Fitting a minibinder to DNA polymerase III subunit epsilon

How does a small protein cover a patch of nonpolar side chains while accommodating the charges and backbone groups around it? Burying hydrocarbon is favorable, but a polar group that loses its water needs a new partner. That is the problem posed by our site on DNA polymerase III subunit epsilon from Megamonas, and we approach it with a helical minibinder of 66 residues.

Here is the target: MVFRQDCIAFVDREPSVIFFDMEMTGGNTKYDEILQLSIIDLYKGVLFNEYIKPKRCKSWKDTESIHHITPQMVENCFTMSAFRRDIKNIFKHADMVVGYGIENDVRFMQKDHIYVGRNSILYDLQKSFSRIYSHDNNMPSLKSCANYCRCPNFGEVHNSLTDVYITVYCFIMMYGLDIPAWLNKAIKQN

And here is the starting binder: MTEREAVEELRELYREGVISRFELKMLVRMVRGGDYEFAAQLAAYTLTKVPDENLYRIYMRIRAQL

Nothing here is measured; every structure and outcome comes from a computational prediction.

At the start, the binder's second helix lies against a largely hydrophobic surface that includes the target's Met96, Phe171, Tyr175 and Leu177. Its third helix meets a target strand bearing Ile121 and Tyr123. We compare each design with the running best, which for now is the starting binder.

We begin by changing the binder's phenylalanine 22 to tyrosine. The phenylalanine, on the second helix, nestles among the target's Pro15, Val17, Leu42, Met96, Phe171 and Leu177. Following this mutation, predicted binding is greatly reduced. No reliable pose emerges, so we can only infer that these nonpolar surroundings are a poor home for the added hydroxyl.

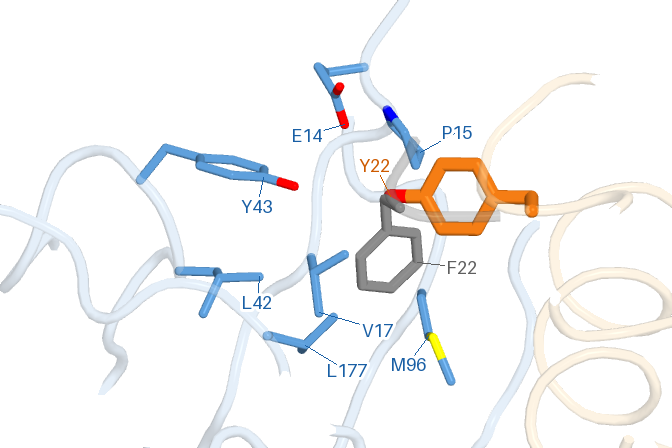
Phenylalanine 22 to tyrosine, overlaid on the earlier pose, with the old side chain gray, the new one orange, and target residues including Pro15, Val17 and Met96 blue. Only one of the repeated predictions is pictured each time, with dashes for its possible hydrogen bonds; the text counts only contacts that most of the models share.

Next we take aspartate 35 to glutamine. From the loop between the binder's second and third helices, the aspartate hydrogen bonds to the target's Ser128. Under this mutation, computed affinity goes down sharply. Again the binder cannot be placed with confidence. Glutamine is both longer and uncharged, and either difference could be responsible.

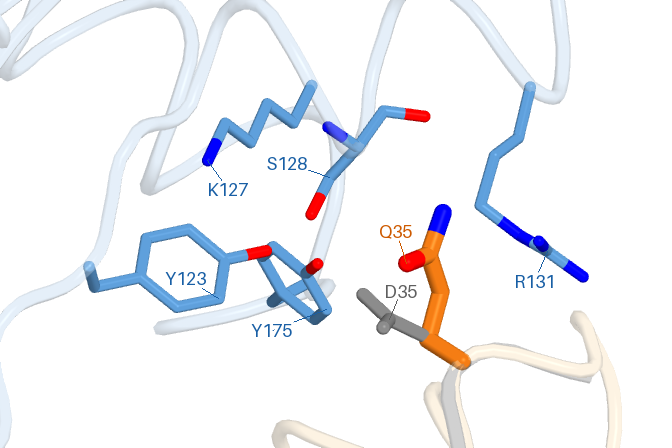
Aspartate 35 to glutamine, overlaid on the earlier pose, near the target's Lys127, Ser128 and Arg131.

Now we change phenylalanine 22 to tryptophan, back in the hollow around the target's Pro15 and Met96. It would seem that this leaves predicted affinity lower. Tryptophan keeps most of the old contacts, loses the target's Leu42, reaches Glu14 and hydrogen bonds to Tyr43. Perhaps fitting in the larger ring costs more than those additions return.

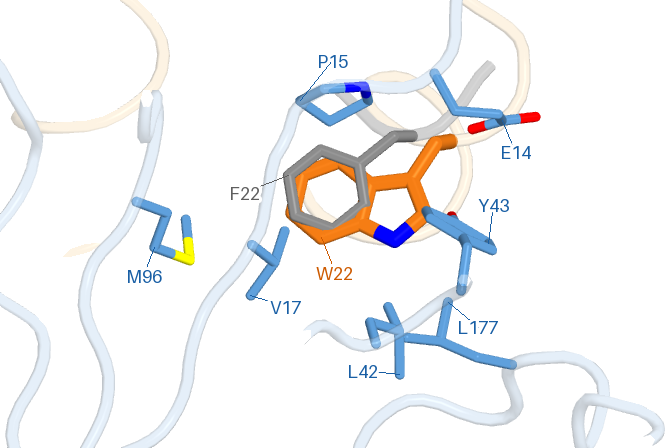
Phenylalanine 22 to tryptophan, among the target's Glu14, Pro15, Tyr43 and Met96.

In the loop after the binder's third helix, we change valine 50 to aspartate. The valine only grazes the target's Phe10 and Arg13. We can annotate this design as predicted to bind about the same. Aspartate forms a salt bridge with Arg13, but the attraction may do little more than repay the cost of shedding water. The starting binder remains the running best.

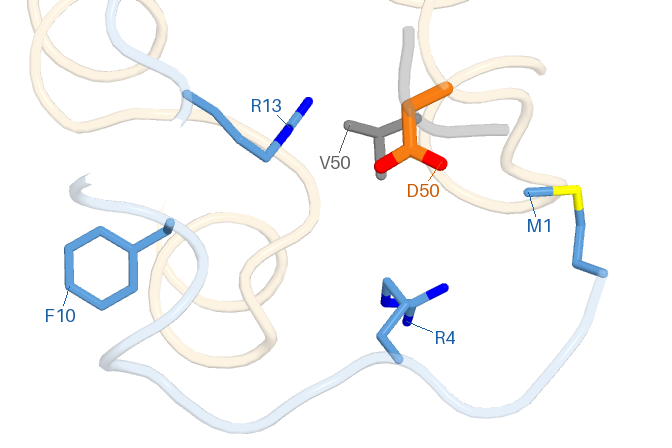
Valine 50 to aspartate, near the target's Phe10 and Arg13.

Consider arginine 29 to valine, on the second helix. The arginine lies against the target's Tyr175 and hydrogen bonds to the backbone of Met174. Once valine is in the sequence, affinity is expected to be much higher, and this becomes the running best. Valine gives up the hydrogen bond but stays on Tyr175. The binder's Met26 gains packing against the target's Met96 and Tyr123, and its Asp35 against the target's Ser128. Meanwhile, binder Phe22 leaves target Leu42, and binder Lys25 loses its salt bridge to target Asp178. A compact, nonpolar side chain may let the helix settle better onto the hydrophobic surface.

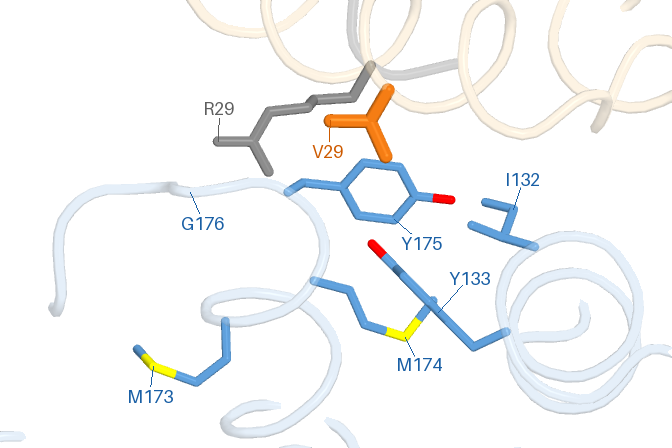
Arginine 29 to valine, beside the target's Met174 and Tyr175.

With Val29 in place, we change phenylalanine 38 to tyrosine. This ring on the third helix touches the target's Tyr123, Asp124 and Lys127. Following the mutation, modelled binding is enhanced, and we carry it forward. Tyrosine keeps the packing on Tyr123 and Asp124 and adds a hydrogen bond to the Asp124 backbone; elsewhere, the binder's Ser20 meets the target's Val11. The hydroxyl probably helps because it has a polar partner within reach.

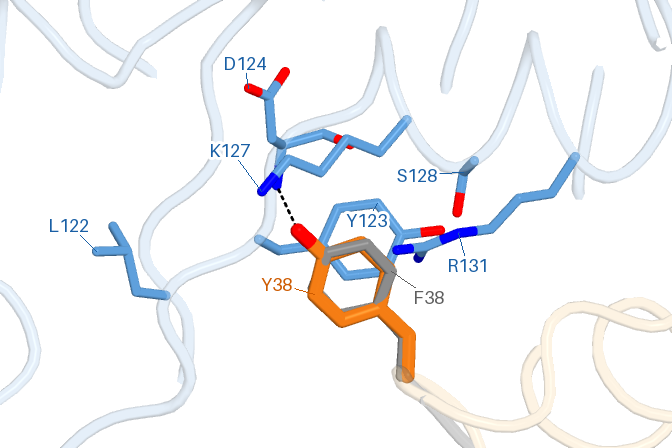
Phenylalanine 38 to tyrosine, beside the target's Tyr123, Asp124 and Lys127.

On that background, we change phenylalanine 22 to leucine. The ring currently contacts the target's Pro15, Val17, Met96, Phe171 and Leu177. Under this mutation, predicted affinity goes up, so the running best now carries Leu22, Val29 and Tyr38. Leucine touches only Pro15, Met96 and Leu177, and the binder's Ser20 contact disappears. However, the binder's Glu23 gains a salt bridge with the target's Arg13 and packing on Pro15, while binder Tyr45 reaches target Ser120. The smaller side chain plausibly lets other parts of the interface fit better.

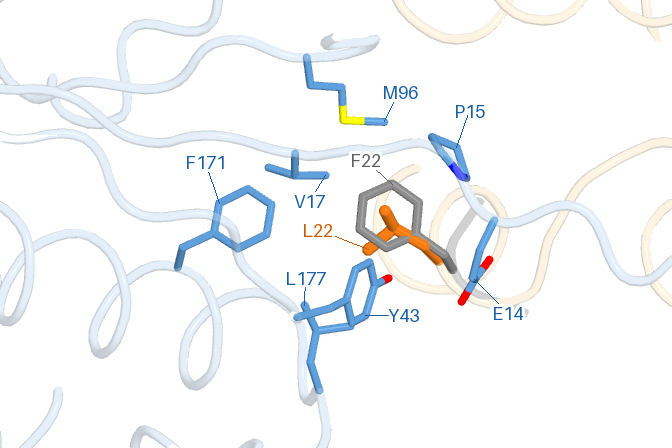
Phenylalanine 22 to leucine, among the target's Pro15, Met96 and Leu177.

Next comes valine 50 to leucine. In the running best, this loop valine rests against the target's Arg13. It would seem that leucine leaves computed affinity far lower. It makes no lasting contact with the target, although the backbone of the binder's Arg21 gains a hydrogen bond to the target's Glu14. These small shifts do not explain so large a drop.

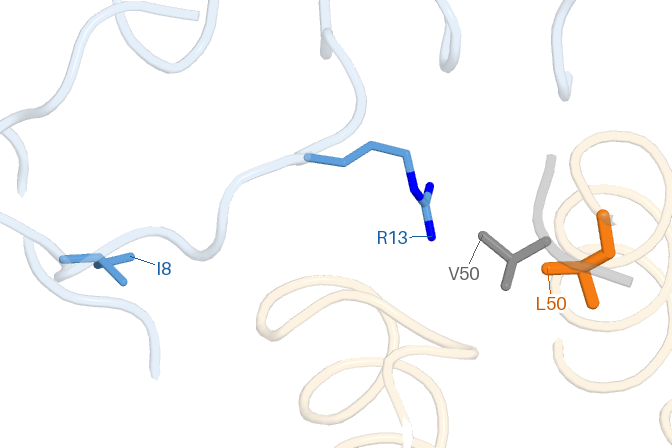
Valine 50 to leucine, near the target's Ile8 and Arg13.

We now change tyrosine 38 to leucine. The tyrosine lies against the target's Tyr123, Asp124 and Ser128, with its hydrogen bond to the Asp124 backbone. Our note on this binder is that it is predicted to bind much worse. Leucine retains only Tyr123. Nearby, binder Asp35 loses target Ile132, and binder Glu37 loses its packing and salt bridge with target Arg131. Taking phenylalanine, tyrosine and leucine together, the ring appears to supply reach and the hydroxyl an extra anchor.

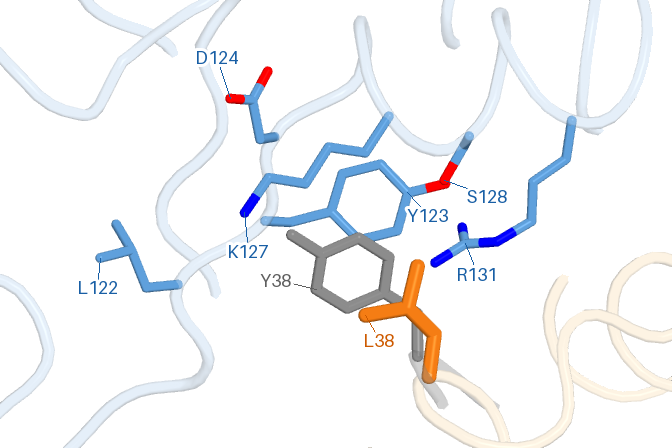
Tyrosine 38 to leucine, near the target's Tyr123, Asp124, Ser128 and Arg131.

Further along the third helix, we take tyrosine 45 to leucine. This tyrosine covers the target's Asp95, Ser120 and Ile121, and hydrogen bonds to Asp95 and the backbone of Asn119. Once leucine is there, affinity is predicted to be lower. Packing on Asp95 and Ile121 survives, but the hydrogen bonds go. Other contacts rearrange: binder Lys49 gains a salt bridge to target Asp95, for example, while binder Glu23 loses its bridge to target Arg13. This polar edge likely prefers a side chain that can both pack and hydrogen bond.

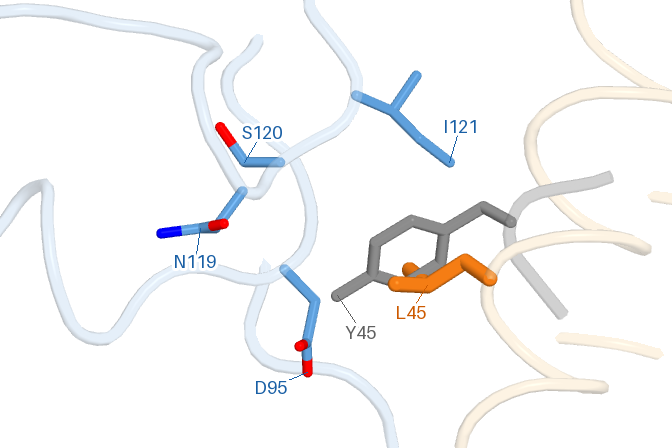
Tyrosine 45 to leucine, beside the target's Asp95, Asn119, Ser120 and Ile121.

Next door, we change threonine 46 to isoleucine. The threonine just brushes the target's Arg13. Following this mutation, predicted binding is essentially unaltered, and we keep threonine. Isoleucine finds no consistent partner on the target, so its extra hydrocarbon presumably adds nothing to the interface.

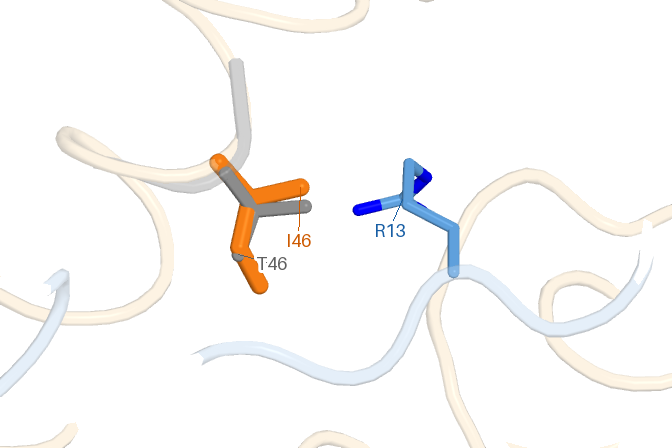
Threonine 46 to isoleucine, near the target's Arg13.

Near the beginning of the same helix, we change glutamate 37 to histidine. The glutamate leans on the target's Arg131 and forms a salt bridge with it. Under this mutation, modelled affinity holds roughly steady, and the running best stands. Histidine keeps the packing without the salt bridge, which suggests that this particular charge pair contributes little.

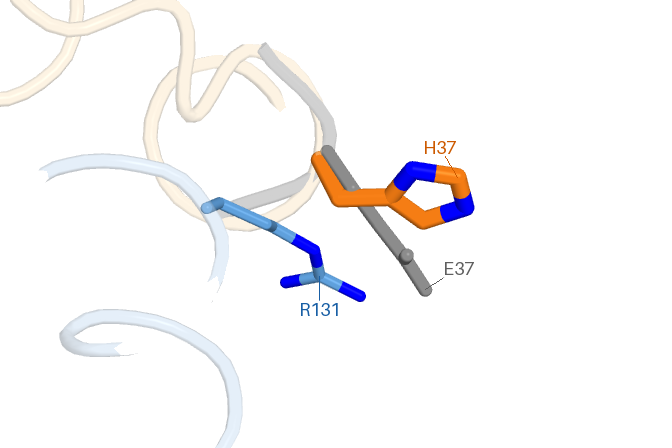
Glutamate 37 to histidine, beside the target's Arg131.

Now take valine 50 to methionine, again replacing the loop residue that rests on the target's Arg13. It would seem that this leaves predicted affinity about where it was, so valine stays. Methionine, like leucine, has no stable hold on the target. Losing the Arg13 contact therefore cannot by itself account for the leucine result.

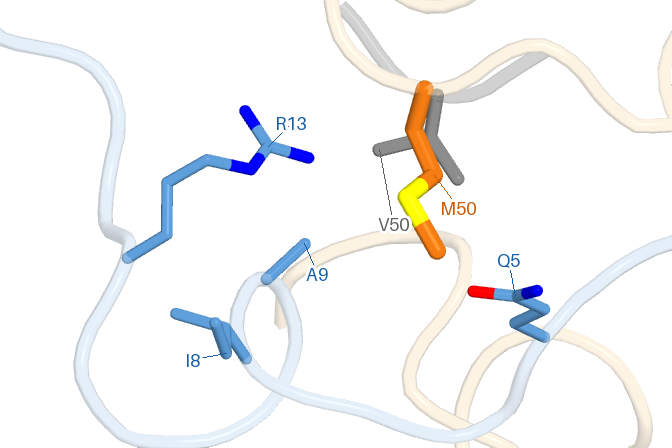
Valine 50 to methionine, near the target's Gln5, Ile8, Ala9 and Arg13.

At the end of the second helix, we change glycine 33 to leucine. The glycine makes only glancing contact with the target's Arg131, Ile132 and His135. We mark this binder as expected to bind worse. Leucine does pack against Ile132, and the binder's backbone at positions 33 and 34 hydrogen bonds to Arg131. But the binder's Met26, Asp35 and Glu37 lose their packing on the target's Tyr123, Ile132 and Arg131, respectively. The added bulk may make its own contacts by displacing more useful ones.

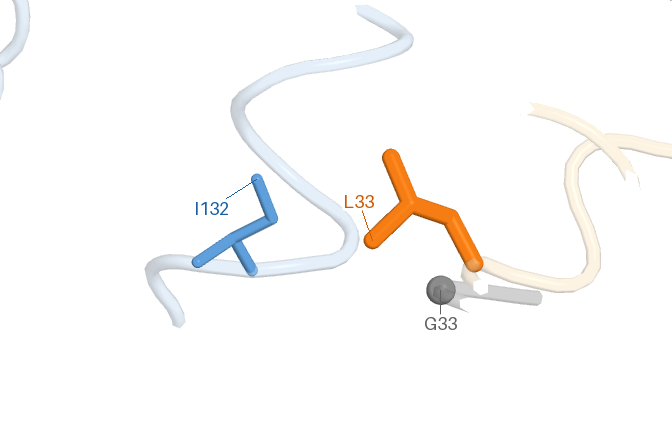
Glycine 33 to leucine, beside the target's Ile132.

Over on the binder's first helix, we change arginine 11 to tyrosine. The arginine has no sustained contact with the target. Once tyrosine is in the sequence, computed affinity is about unchanged, and the mutation is not kept. Tyrosine does not engage the target either. Binder Asp52 gains a salt bridge to target Arg4, and binder Tyr38 slips off target Ser128, apparently to little net effect.

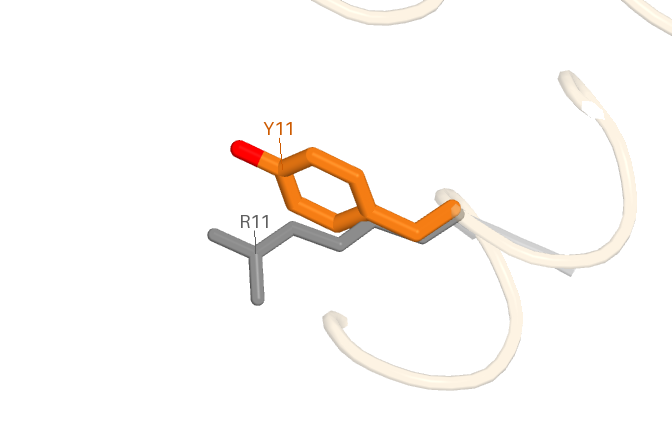
Arginine 11 to tyrosine, with no target residue close enough to draw.

On the second helix, we change arginine 21 to tyrosine. In the running best, the arginine merely skims the target's Glu14. Following this mutation, predicted binding is much the same, and arginine stays. Tyrosine is just as loosely associated with Glu14, while the binder's Lys25 gains packing on the target's Gly176. Position 21 seems too peripheral for this exchange to matter.

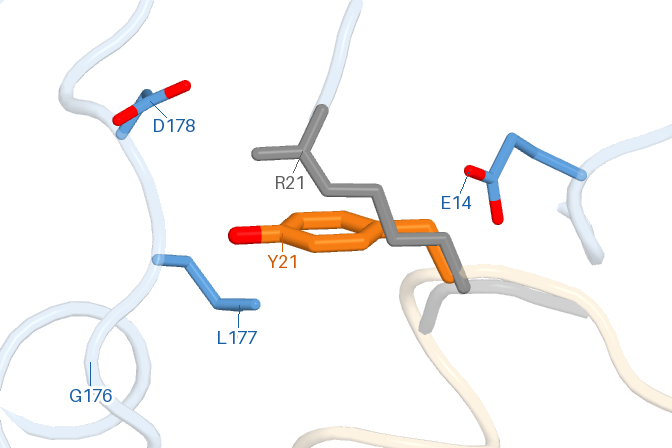
Arginine 21 to tyrosine, near the target's Glu14, Gly176, Leu177 and Asp178.

On the same helix, we take methionine 30 to valine. The methionine lies against the rings of the target's Tyr123 and Tyr175. Under this mutation, expected affinity goes down steeply. There is no trustworthy pose to inspect, but a short, branched valine probably cannot span those rings as a long, flexible methionine does.

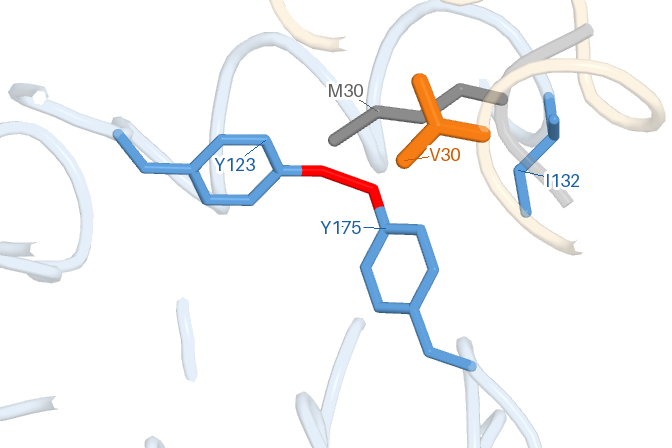
Methionine 30 to valine, near the target's Tyr123, Ile132 and Tyr175.

On the fourth helix, we change asparagine 54 to aspartate. The asparagine makes no regular contact with the target. It would seem that the mutation leaves modelled affinity about where it was, and we do not carry it forward. Aspartate also stays clear of the interface, which is presumably why its charge matters so little.

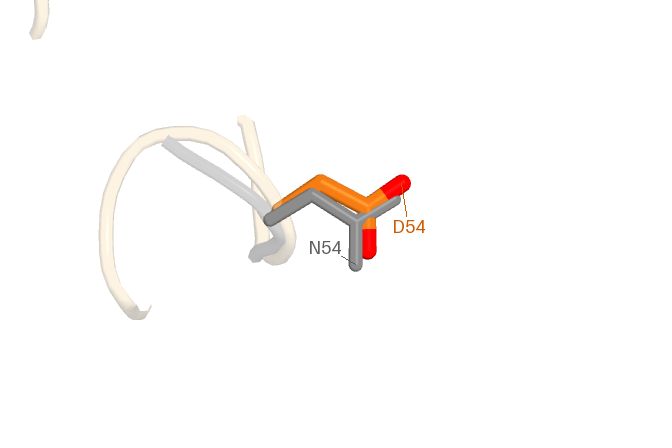
Asparagine 54 to aspartate, with no target residue near enough to show.

The best design overall combines phenylalanine 22 to leucine, arginine 29 to valine and phenylalanine 38 to tyrosine. It is predicted to bind far better than the starting binder, and its interface is modelled with confidence.

Here is its sequence: MTEREAVEELRELYREGVISRLELKMLVVMVRGGDYEYAAQLAAYTLTKVPDENLYRIYMRIRAQL

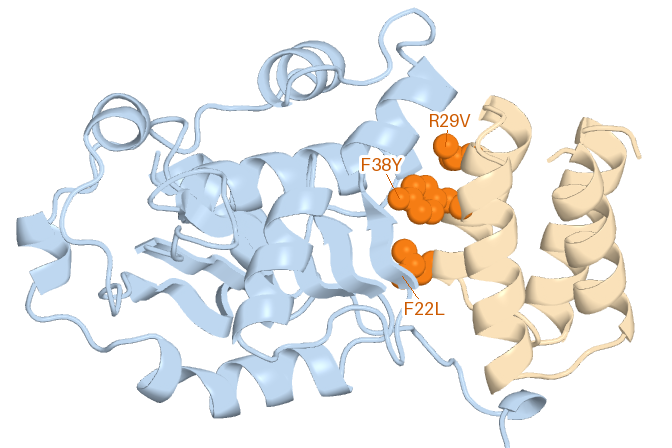
The whole final complex, with the target pale blue, the binder pale orange, and the side chains that differ from the start as orange spheres.

So what does this target want from a binder? Along the binder's second helix, the predictions favor nonpolar side chains sized to their places. Leucine at 22 suits the target's Pro15, Met96 and Leu177, and a compact valine at 29 suits Tyr175. At 30, they favor the reach of methionine across the target's Tyr123 and Tyr175. The binder's Met26 sits in the middle of this patch, although no mutation tests it.

Around that core, they favor polar groups with partners: the binder's Asp35 facing the target's Ser128 and Arg131, and tyrosines at 38 and 45 that pack while hydrogen bonding to the target's backbone. They argue against tyrosine or tryptophan at 22, glutamine at 35, valine at 30, and leucine at 33, 38, 45 or, for unclear reasons, 50. Adding or removing a salt bridge at the rim, as at 50 and 37, makes little predicted difference. What the predictions favor most is a well-fitted hydrophobic core with its neighboring hydrogen bonds intact.